An arginine projects from a helix of the bacterial small ribosomal subunit protein bS16, one turn away from a glutamate and just ahead of a run of alanines. That surface, together with a neighboring helix, was the site for an 81-residue minibinder. Every structure here was modelled, and every verdict on binding came from a prediction rather than a measurement.

Target sequence: MAVSIRLRREGAKNNPYYKIVVASKQGKRDGKFIEQVGTYDPKKKDNNFNLKLDRVNYWLGCGAQPSDTVASFVKTARKTAEAAAAAAVSS

Starting binder: SNLTEPEEIEILMTALINRIAYGISFNQRHLRALAERVRDMSEGKVKRLARAVAEKLGFPRAEEIADKLYERVMEALRAMQ

Folding the sequences together gives this model.
């Protein structure tokens, strides 16, 4: 059984907004999902997505497959931890 | 610095555990900095701290992650001789 982490379109016509969801690959694209793990608002220039990283990490560790877009969001979010580590090294 | 040593250890472990879990190569500066801060701790204490960080981050198999991090810390300490 394959589980993915992907965007699910929300919002009205001409007002795009997405949930980031964990769902079965075999399920309906816009149907039921297992868990919401974030949001994405493409209309914003900055800070346009939010991840519940502990939940994302759980599902990735279980073998969930992120879409290319979600993988990019995860990489961006990981950079915060890297920056904090760089600061800790300098002290 | 405004960070205590336990806070520095947690921050360094967080970055390194992310790399283990995502299958990315280690940042050697972070690894050496962690090794310096934990060199006088017992194996059990280092593994318990690492496991707690992995659990807080949400990763399954936190004990395996902690064991792998500890192995790398010991390699770094030996290389720093």
């Amino acid at each position: 059984m394959a589980v993915s982490i992907r965007l699910r379109r929300e919002g009205a016509k001409n007002n795009p907004y997405y949930k980031i969801v964990v769902a079965s690959k075999q399920g309906k694209r816009d149907g039921k999902f297992i868990e919401q793990v974030g949001t994405y608002d493409p209309k914003k220039k900055d800070n346009n997505f939010n991840l519940k990283l502990d939940r994302v990490n759980y599902w990735l560790g279980c073998g969930a497959q992120p879409s290319d877009t979600v993988a990019s969001f995860v990489k961006t979010a990981r950079k915060t931890a890297e920056a904090a580590a760089a600061a800790a090294v300098s002290s | 610095s405004n960070l205590t040593e336990p806070e520095e250890i947690e921050i360094l472990m967080t970055a390194l555990i992310n790399r283990i879990a995502y299958g990315i190569s280690f940042n050697q500066r972070h690894l050496r900095a962690l090794a310096e801060r934990v060199r006088d701790m017992s194996e059990g204490k280092v593994k318990r701290l690492a496991r707690a960080v992995a659990e807080k981050l949400g990763f399954p198999r936190a004990e395996e992650i902690a064991d792998k991090l500890y192995e790398r810390v010991m390699e770094a300490l030996r290389a720093m001789q």

In the starting model, the binder's first helix lay along the target from Arg78 and Glu82 to Ser91, while the loop after its third helix met target Asn57, Tyr58 and Gly61. All swaps were made in the binder, each on the best design so far, called the baseline.

## Step 1: Glu8→Arg

Once Glu8→Arg was in the sequence, predicted affinity was much higher. In the binder's first helix, Glu8 had rested against target Ala88 and hydrogen-bonded to Ser91. Arginine kept both contacts and added hydrogen bonds to the backbone of those residues, while binder Ile11 also reached Ala88. A long, positive side chain seemed to suit this end of the target helix better than an acid. Arg8 entered the baseline.

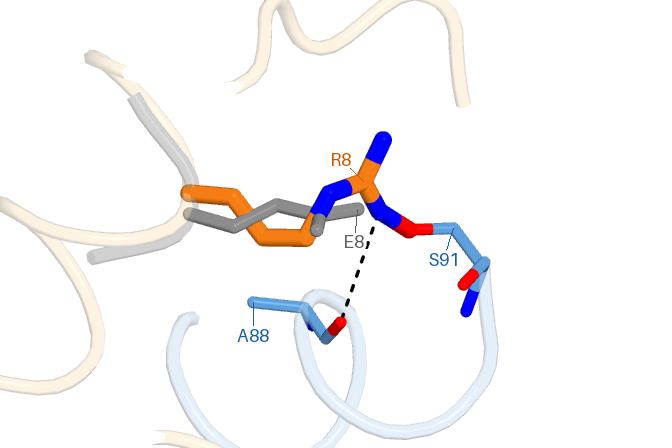
Glu8→Arg beside target Ala88 and Ser91, with the old side chain gray, the new one orange and the target residues blue. Here and below, any dashes link polar atoms that lie close in one sampled model; only those that persist from model to model count as bonds in the text.

## Step 2: Tyr22→Arg

Introducing Tyr22→Arg lowered the binder's predicted affinity. This first-helix tyrosine had hydrogen-bonded to target Asn57 and packed against Val74 and Arg78. Arginine retained only the Arg78 contact, putting two positive charges together, and binder Ile24 and Gly58 lost contacts too. Repulsion and the missing ring probably both contributed, and Tyr22 stayed.

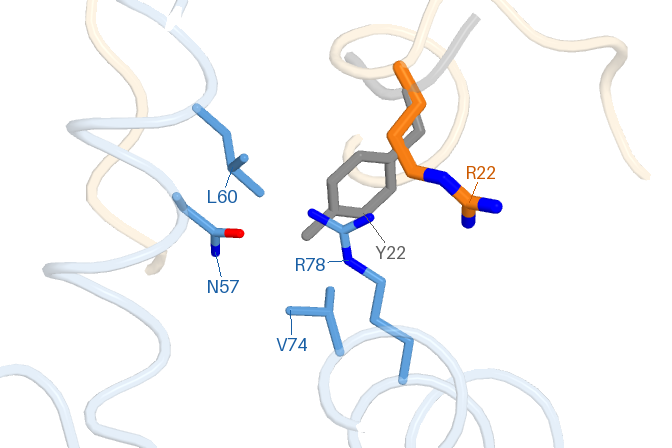
Tyr22→Arg with target Asn57, Leu60, Val74 and Arg78.

## Step 3: Arg19→His

The Arg19→His variant's computed affinity sank far below the baseline. From the first helix, Arg19 had formed a salt bridge with target Glu82, despite lying near the positive Arg78. Histidine, shorter and mostly neutral, found no lasting partner, and binder Tyr22 slipped off target Val74. The bridge apparently outweighed the nearby repulsion, and Arg19 was kept.

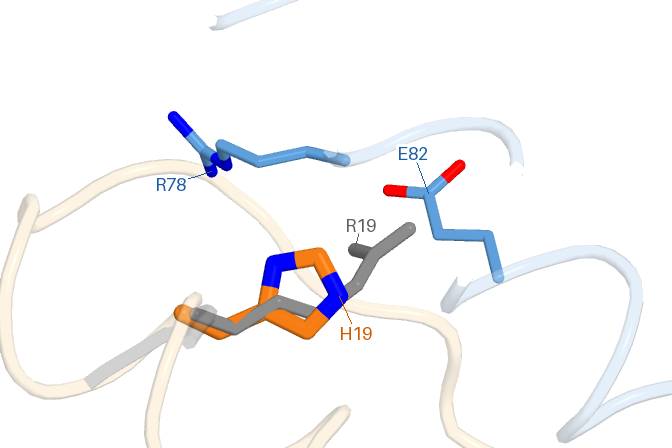
Arg19→His with target Arg78 and Glu82.

## Step 4: Phe59→His

Carrying Phe59→His, the binder was severely impaired in predicted binding. Phe59, in the loop after the third helix, had leaned on target Asn57. The variant could not be placed reliably on the target, leaving no new contacts to interpret. A smaller, more polar ring may have supported the loop less well. The swap was dropped.

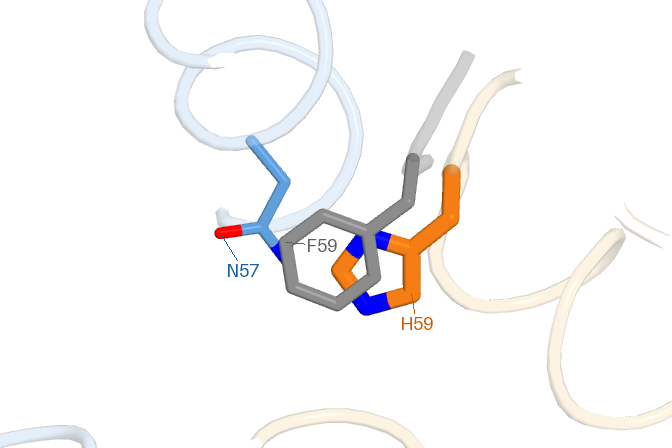
Phe59→His with target Asn57.

## Step 5: His30→Phe

With His30→Phe in place, predicted affinity was essentially unchanged. In the second helix, histidine had touched target Glu82 and Ala85, and phenylalanine extended that patch to Ala86 and Val89. Binder Arg29 also reached Val89, but binder Arg8, Ile11 and Leu12 each lost packing against the target's alanines. Gains on one helix seemed to cancel losses on the other, and His30 stayed.

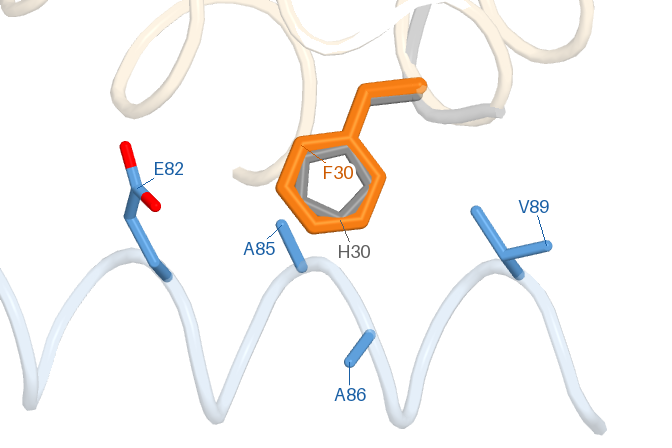
His30→Phe with target Glu82, Ala85, Ala86 and Val89.

## Step 6: Phe59→His + Pro60→Asn

Introducing Phe59→His + Pro60→Asn reduced the modelled affinity. Both loop positions kept their target partners, Asn57 for the first and Tyr58 and Gly61 for the second, so the contacts did not explain the drop. It was milder than with His59 alone, hinting that asparagine partly compensated in that setting. Neither swap was kept.

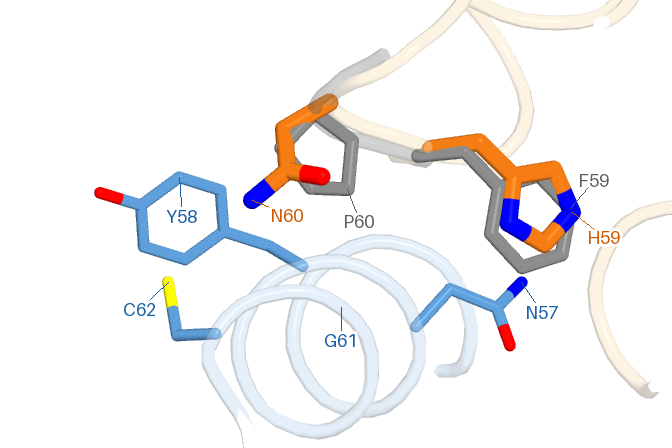
Phe59→His + Pro60→Asn with target Asn57, Tyr58, Gly61 and Cys62.

## Step 7: Asn27→Ser

The Asn27→Ser variant's affinity was predicted to fall far below the baseline. Asn27, in the loop between the first two helices, had only grazed target Glu82. Serine made no consistent contact, and binder Ile24 lost its packing against target Arg78. Those changes looked small for such a loss, so the asparagine may have been shaping the binder's own loop. It was retained.

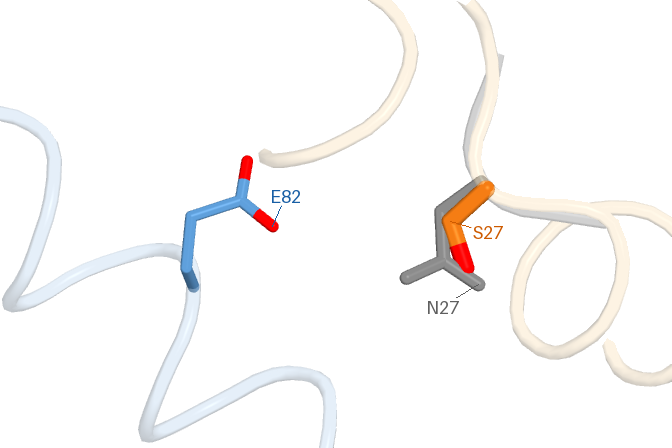
Asn27→Ser with target Glu82.

## Step 8: Ile11→Ala + Phe26→Leu

Carrying Ile11→Ala + Phe26→Leu, the binder improved on the baseline in predicted binding. In the first helix, Ile11 had covered target Ala84, Ala85 and Ala88, whereas alanine touched only Ala84. Loop position 26 made no stable target contact before or after, but binder Ala15 now met target Glu82. Less bulk may have let the helix settle differently, although neither swap could be credited alone. Both were carried forward.

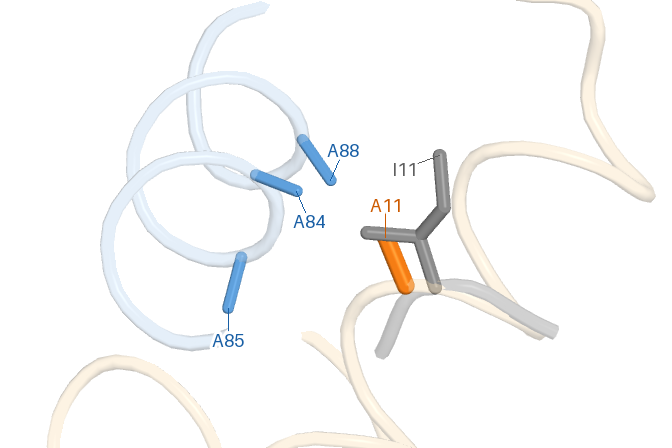
Ile11→Ala with target Ala84, Ala85 and Ala88.

## Step 9: Ile24→Glu

Once Ile24→Glu was in the sequence, computed affinity was higher. In this baseline, the isoleucine in the loop after the first helix only brushed target Arg78. Glutamate formed a salt bridge with it, and giving that charge a complementary partner was the likely source of the gain. Glu24 joined the baseline.

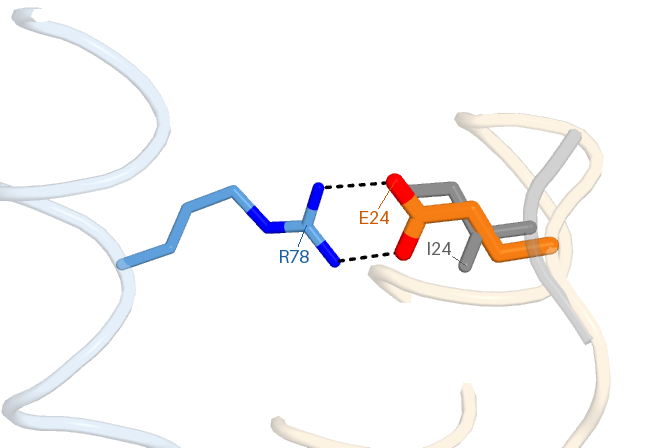
Ile24→Glu with target Arg78.

## Step 10: Arg8→Lys

Introducing Arg8→Lys kept predicted affinity about where it was. Lysine still lay against target Ala88 and Ser91 but lacked arginine's hydrogen bonds to their backbone, while binder Arg37 picked one up to Ala88. Either that bond compensated, or length and positive charge mattered more here than the exact bonding. Arg8 remained.

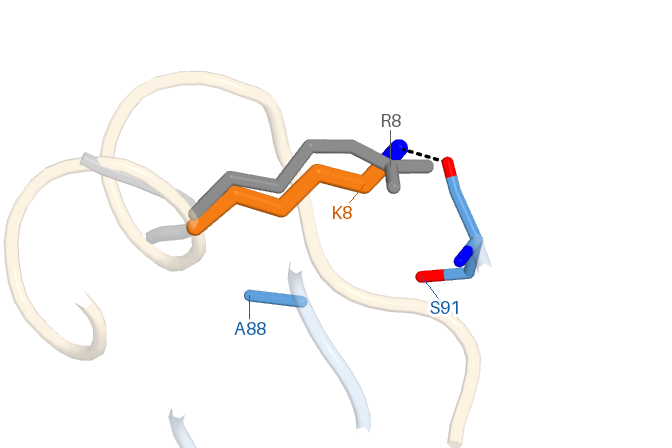
Arg8→Lys with target Ala88 and Ser91.

## Step 11: Ala15→Arg + Pro60→Tyr

The Ala15→Arg + Pro60→Tyr variant's expected affinity dropped far below the baseline. Ala15 in the first helix had sat against target Glu82, and the loop's Pro60 against target Tyr58 and Gly61. No trustworthy arrangement emerged for the variant. Either larger side chain could have crowded the interface, or losing proline could have loosened the loop. Both swaps were discarded.

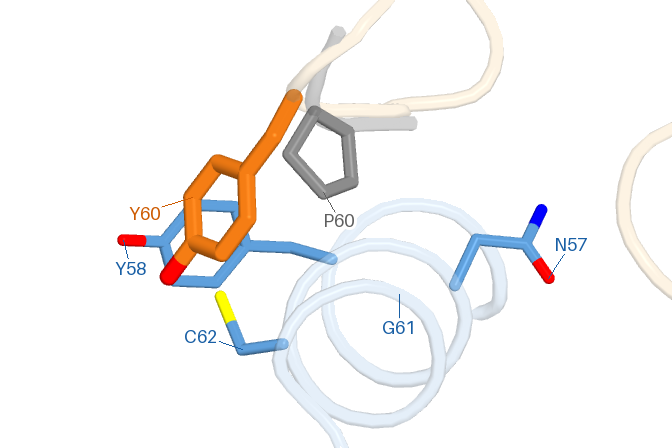
Pro60→Tyr, with the variant laid onto the earlier design's pose, beside target Asn57, Tyr58, Gly61 and Cys62.

## Step 12: Lys56→Asn

Carrying Lys56→Asn, the binder was about unchanged in modelled binding. The third-helix lysine had made only glancing contact with target Asp54, and asparagine did the same. With no salt bridge to lose, the charge seemed to matter little. The baseline kept Lys56.

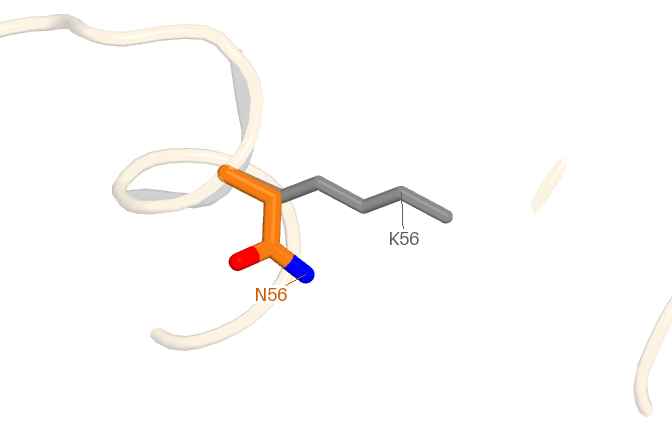
Lys56→Asn, with no target residue near enough to be drawn.

## Step 13: Asn18→Gln

With Asn18→Gln in the sequence, predicted affinity was much the same. From the first helix, asparagine had lightly touched target Asn57, Arg78 and Ala81. The longer glutamine packed against Arg78 and hydrogen-bonded to its backbone. The cost of ordering a more flexible side chain may have offset that bond, and Asn18 stayed.

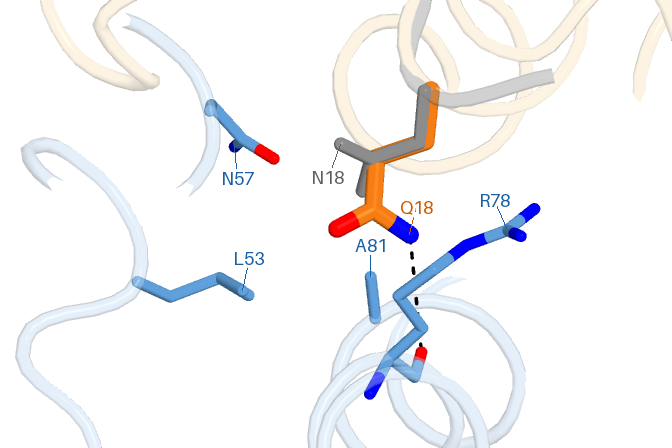
Asn18→Gln with target Leu53, Asn57, Arg78 and Ala81.

## Step 14: Leu3→Phe + Phe59→Val

Introducing Leu3→Phe + Phe59→Val sharply lowered computed affinity. Near the binder's N-terminus, Phe3 added target Ala87 to leucine's contact with Ala88. Val59, however, scarcely reached target Asn57, and the backbone hydrogen bond between binder Gly58 and target Tyr58 disappeared. Given the histidine results, losing Phe59 was the likelier cause, though this pair did not isolate it. Neither swap was adopted.

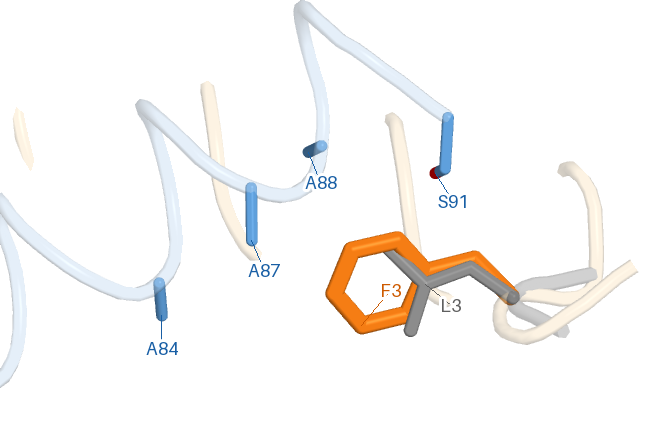
Leu3→Phe with target Ala84, Ala87, Ala88 and Ser91.

## Step 15: Leu12→Arg

The Leu12→Arg variant's predicted affinity fell below the baseline. This first-helix leucine had covered target Ala85 and Ala88, while arginine touched Val89 instead. Binder Arg8 also lost its hold on target Ala88, and binder Ala11 left Ala84. A charged group was probably a poor match for this patch of methyl groups. Leu12 was kept.

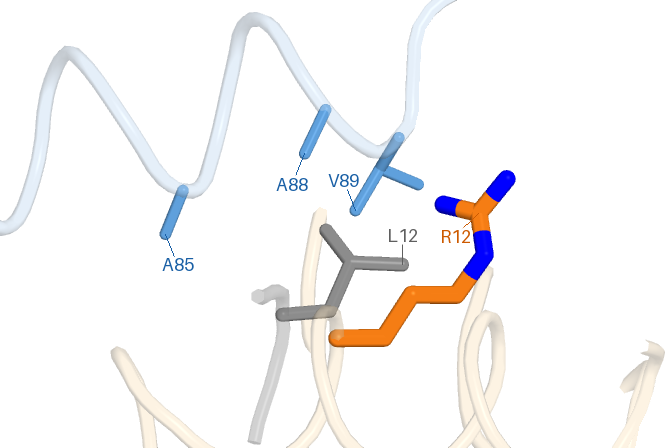
Leu12→Arg with target Ala85, Ala88 and Val89.

## Step 16: Leu12→Met

Carrying Leu12→Met, the binder was roughly level with the baseline in predicted binding. Methionine traded target Ala85 for Val89 but held on to Ala88, without the neighboring losses seen with arginine. That suggested hydrophobic character mattered more than exact shape. The baseline did not change.

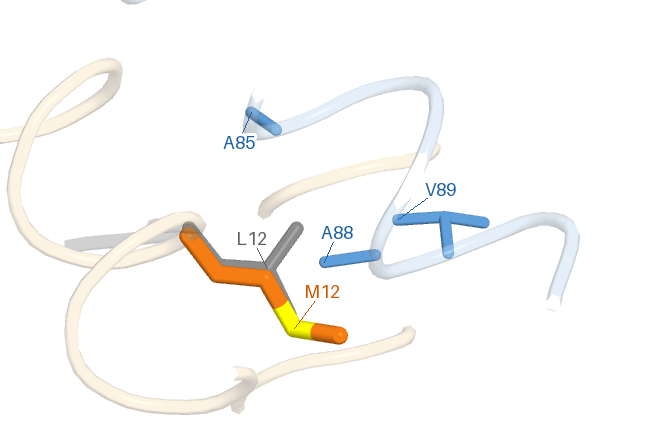
Leu12→Met with target Ala85, Ala88 and Val89.

## Step 17: Ala11→Trp + Arg37→Met

Once Ala11→Trp + Arg37→Met were in the sequence, expected affinity was lower. For all its size, tryptophan touched only target Ala84, as alanine had, and binder Ala15 came away from target Glu82. In the second helix, Met37 lost arginine's faint contacts with target Ala88 and Ser91. Bulk at position 11 may have undone the fit gained in step 8, but either swap could have been responsible. Both were dropped.

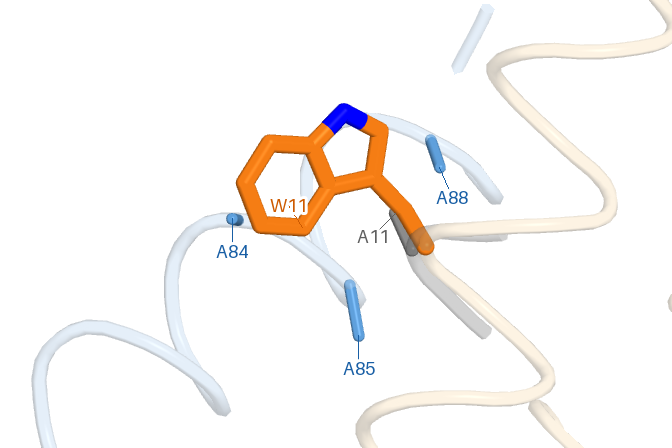
Ala11→Trp with target Ala84, Ala85 and Ala88.

## Step 18: Lys45→Arg

Introducing Lys45→Arg left predicted affinity about the same. Neither side chain engaged the target consistently from this third-helix position, and the charge was conserved, which probably explained the indifference. Lys45 stayed.

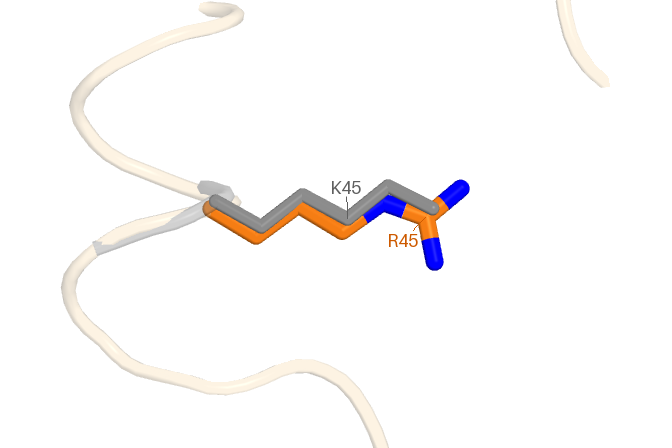
Lys45→Arg, with no target residue close enough to show.

## What the predictions favored

The best design carried Glu8→Arg + Ile11→Ala + Ile24→Glu + Phe26→Leu. Its predicted binding was far better than the starting binder's, and its interface was modelled with confidence.

Final binder: SNLTEPERIEALMTALINRIAYGESLNQRHLRALAERVRDMSEGKVKRLARAVAEKLGFPRAEEIADKLYERVMEALRAMQ

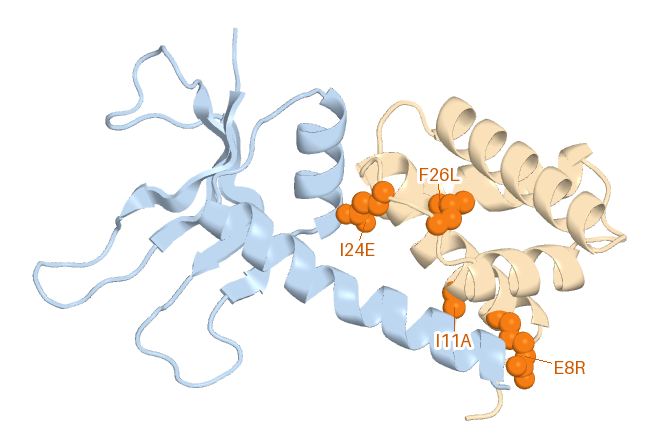
The whole final complex, with the target pale blue, the binder pale orange and the side chains that differ from the start as orange spheres.

At the center of the site, the predictions favored complementary charges, with binder Glu24 facing target Arg78 and binder Arg19 facing target Glu82. Beside them, binder Tyr22 supplied a ring against target Leu60, Val74 and Arg78 and a hydrogen bond to Asn57. Along the target's alanines, the preferred binder had a long positive residue at 8, leucine or methionine at 12, and alanines at 11 and 15, though the evidence for those two came only from paired swaps.

At the target's neighboring helix, the models favored keeping binder Phe59 against Asn57, in a stretch where binder Pro60 added packing and binder Leu57 and Gly58 made backbone hydrogen bonds. They also favored binder Asn27 over serine, despite its slight contact, whereas extra contacts from binder positions 18 and 30 brought no clear benefit. The binder changes to avoid, on these predictions, were arginine at 12 or 22, loss of the salt bridge at 19, and a smaller or more polar residue in place of Phe59.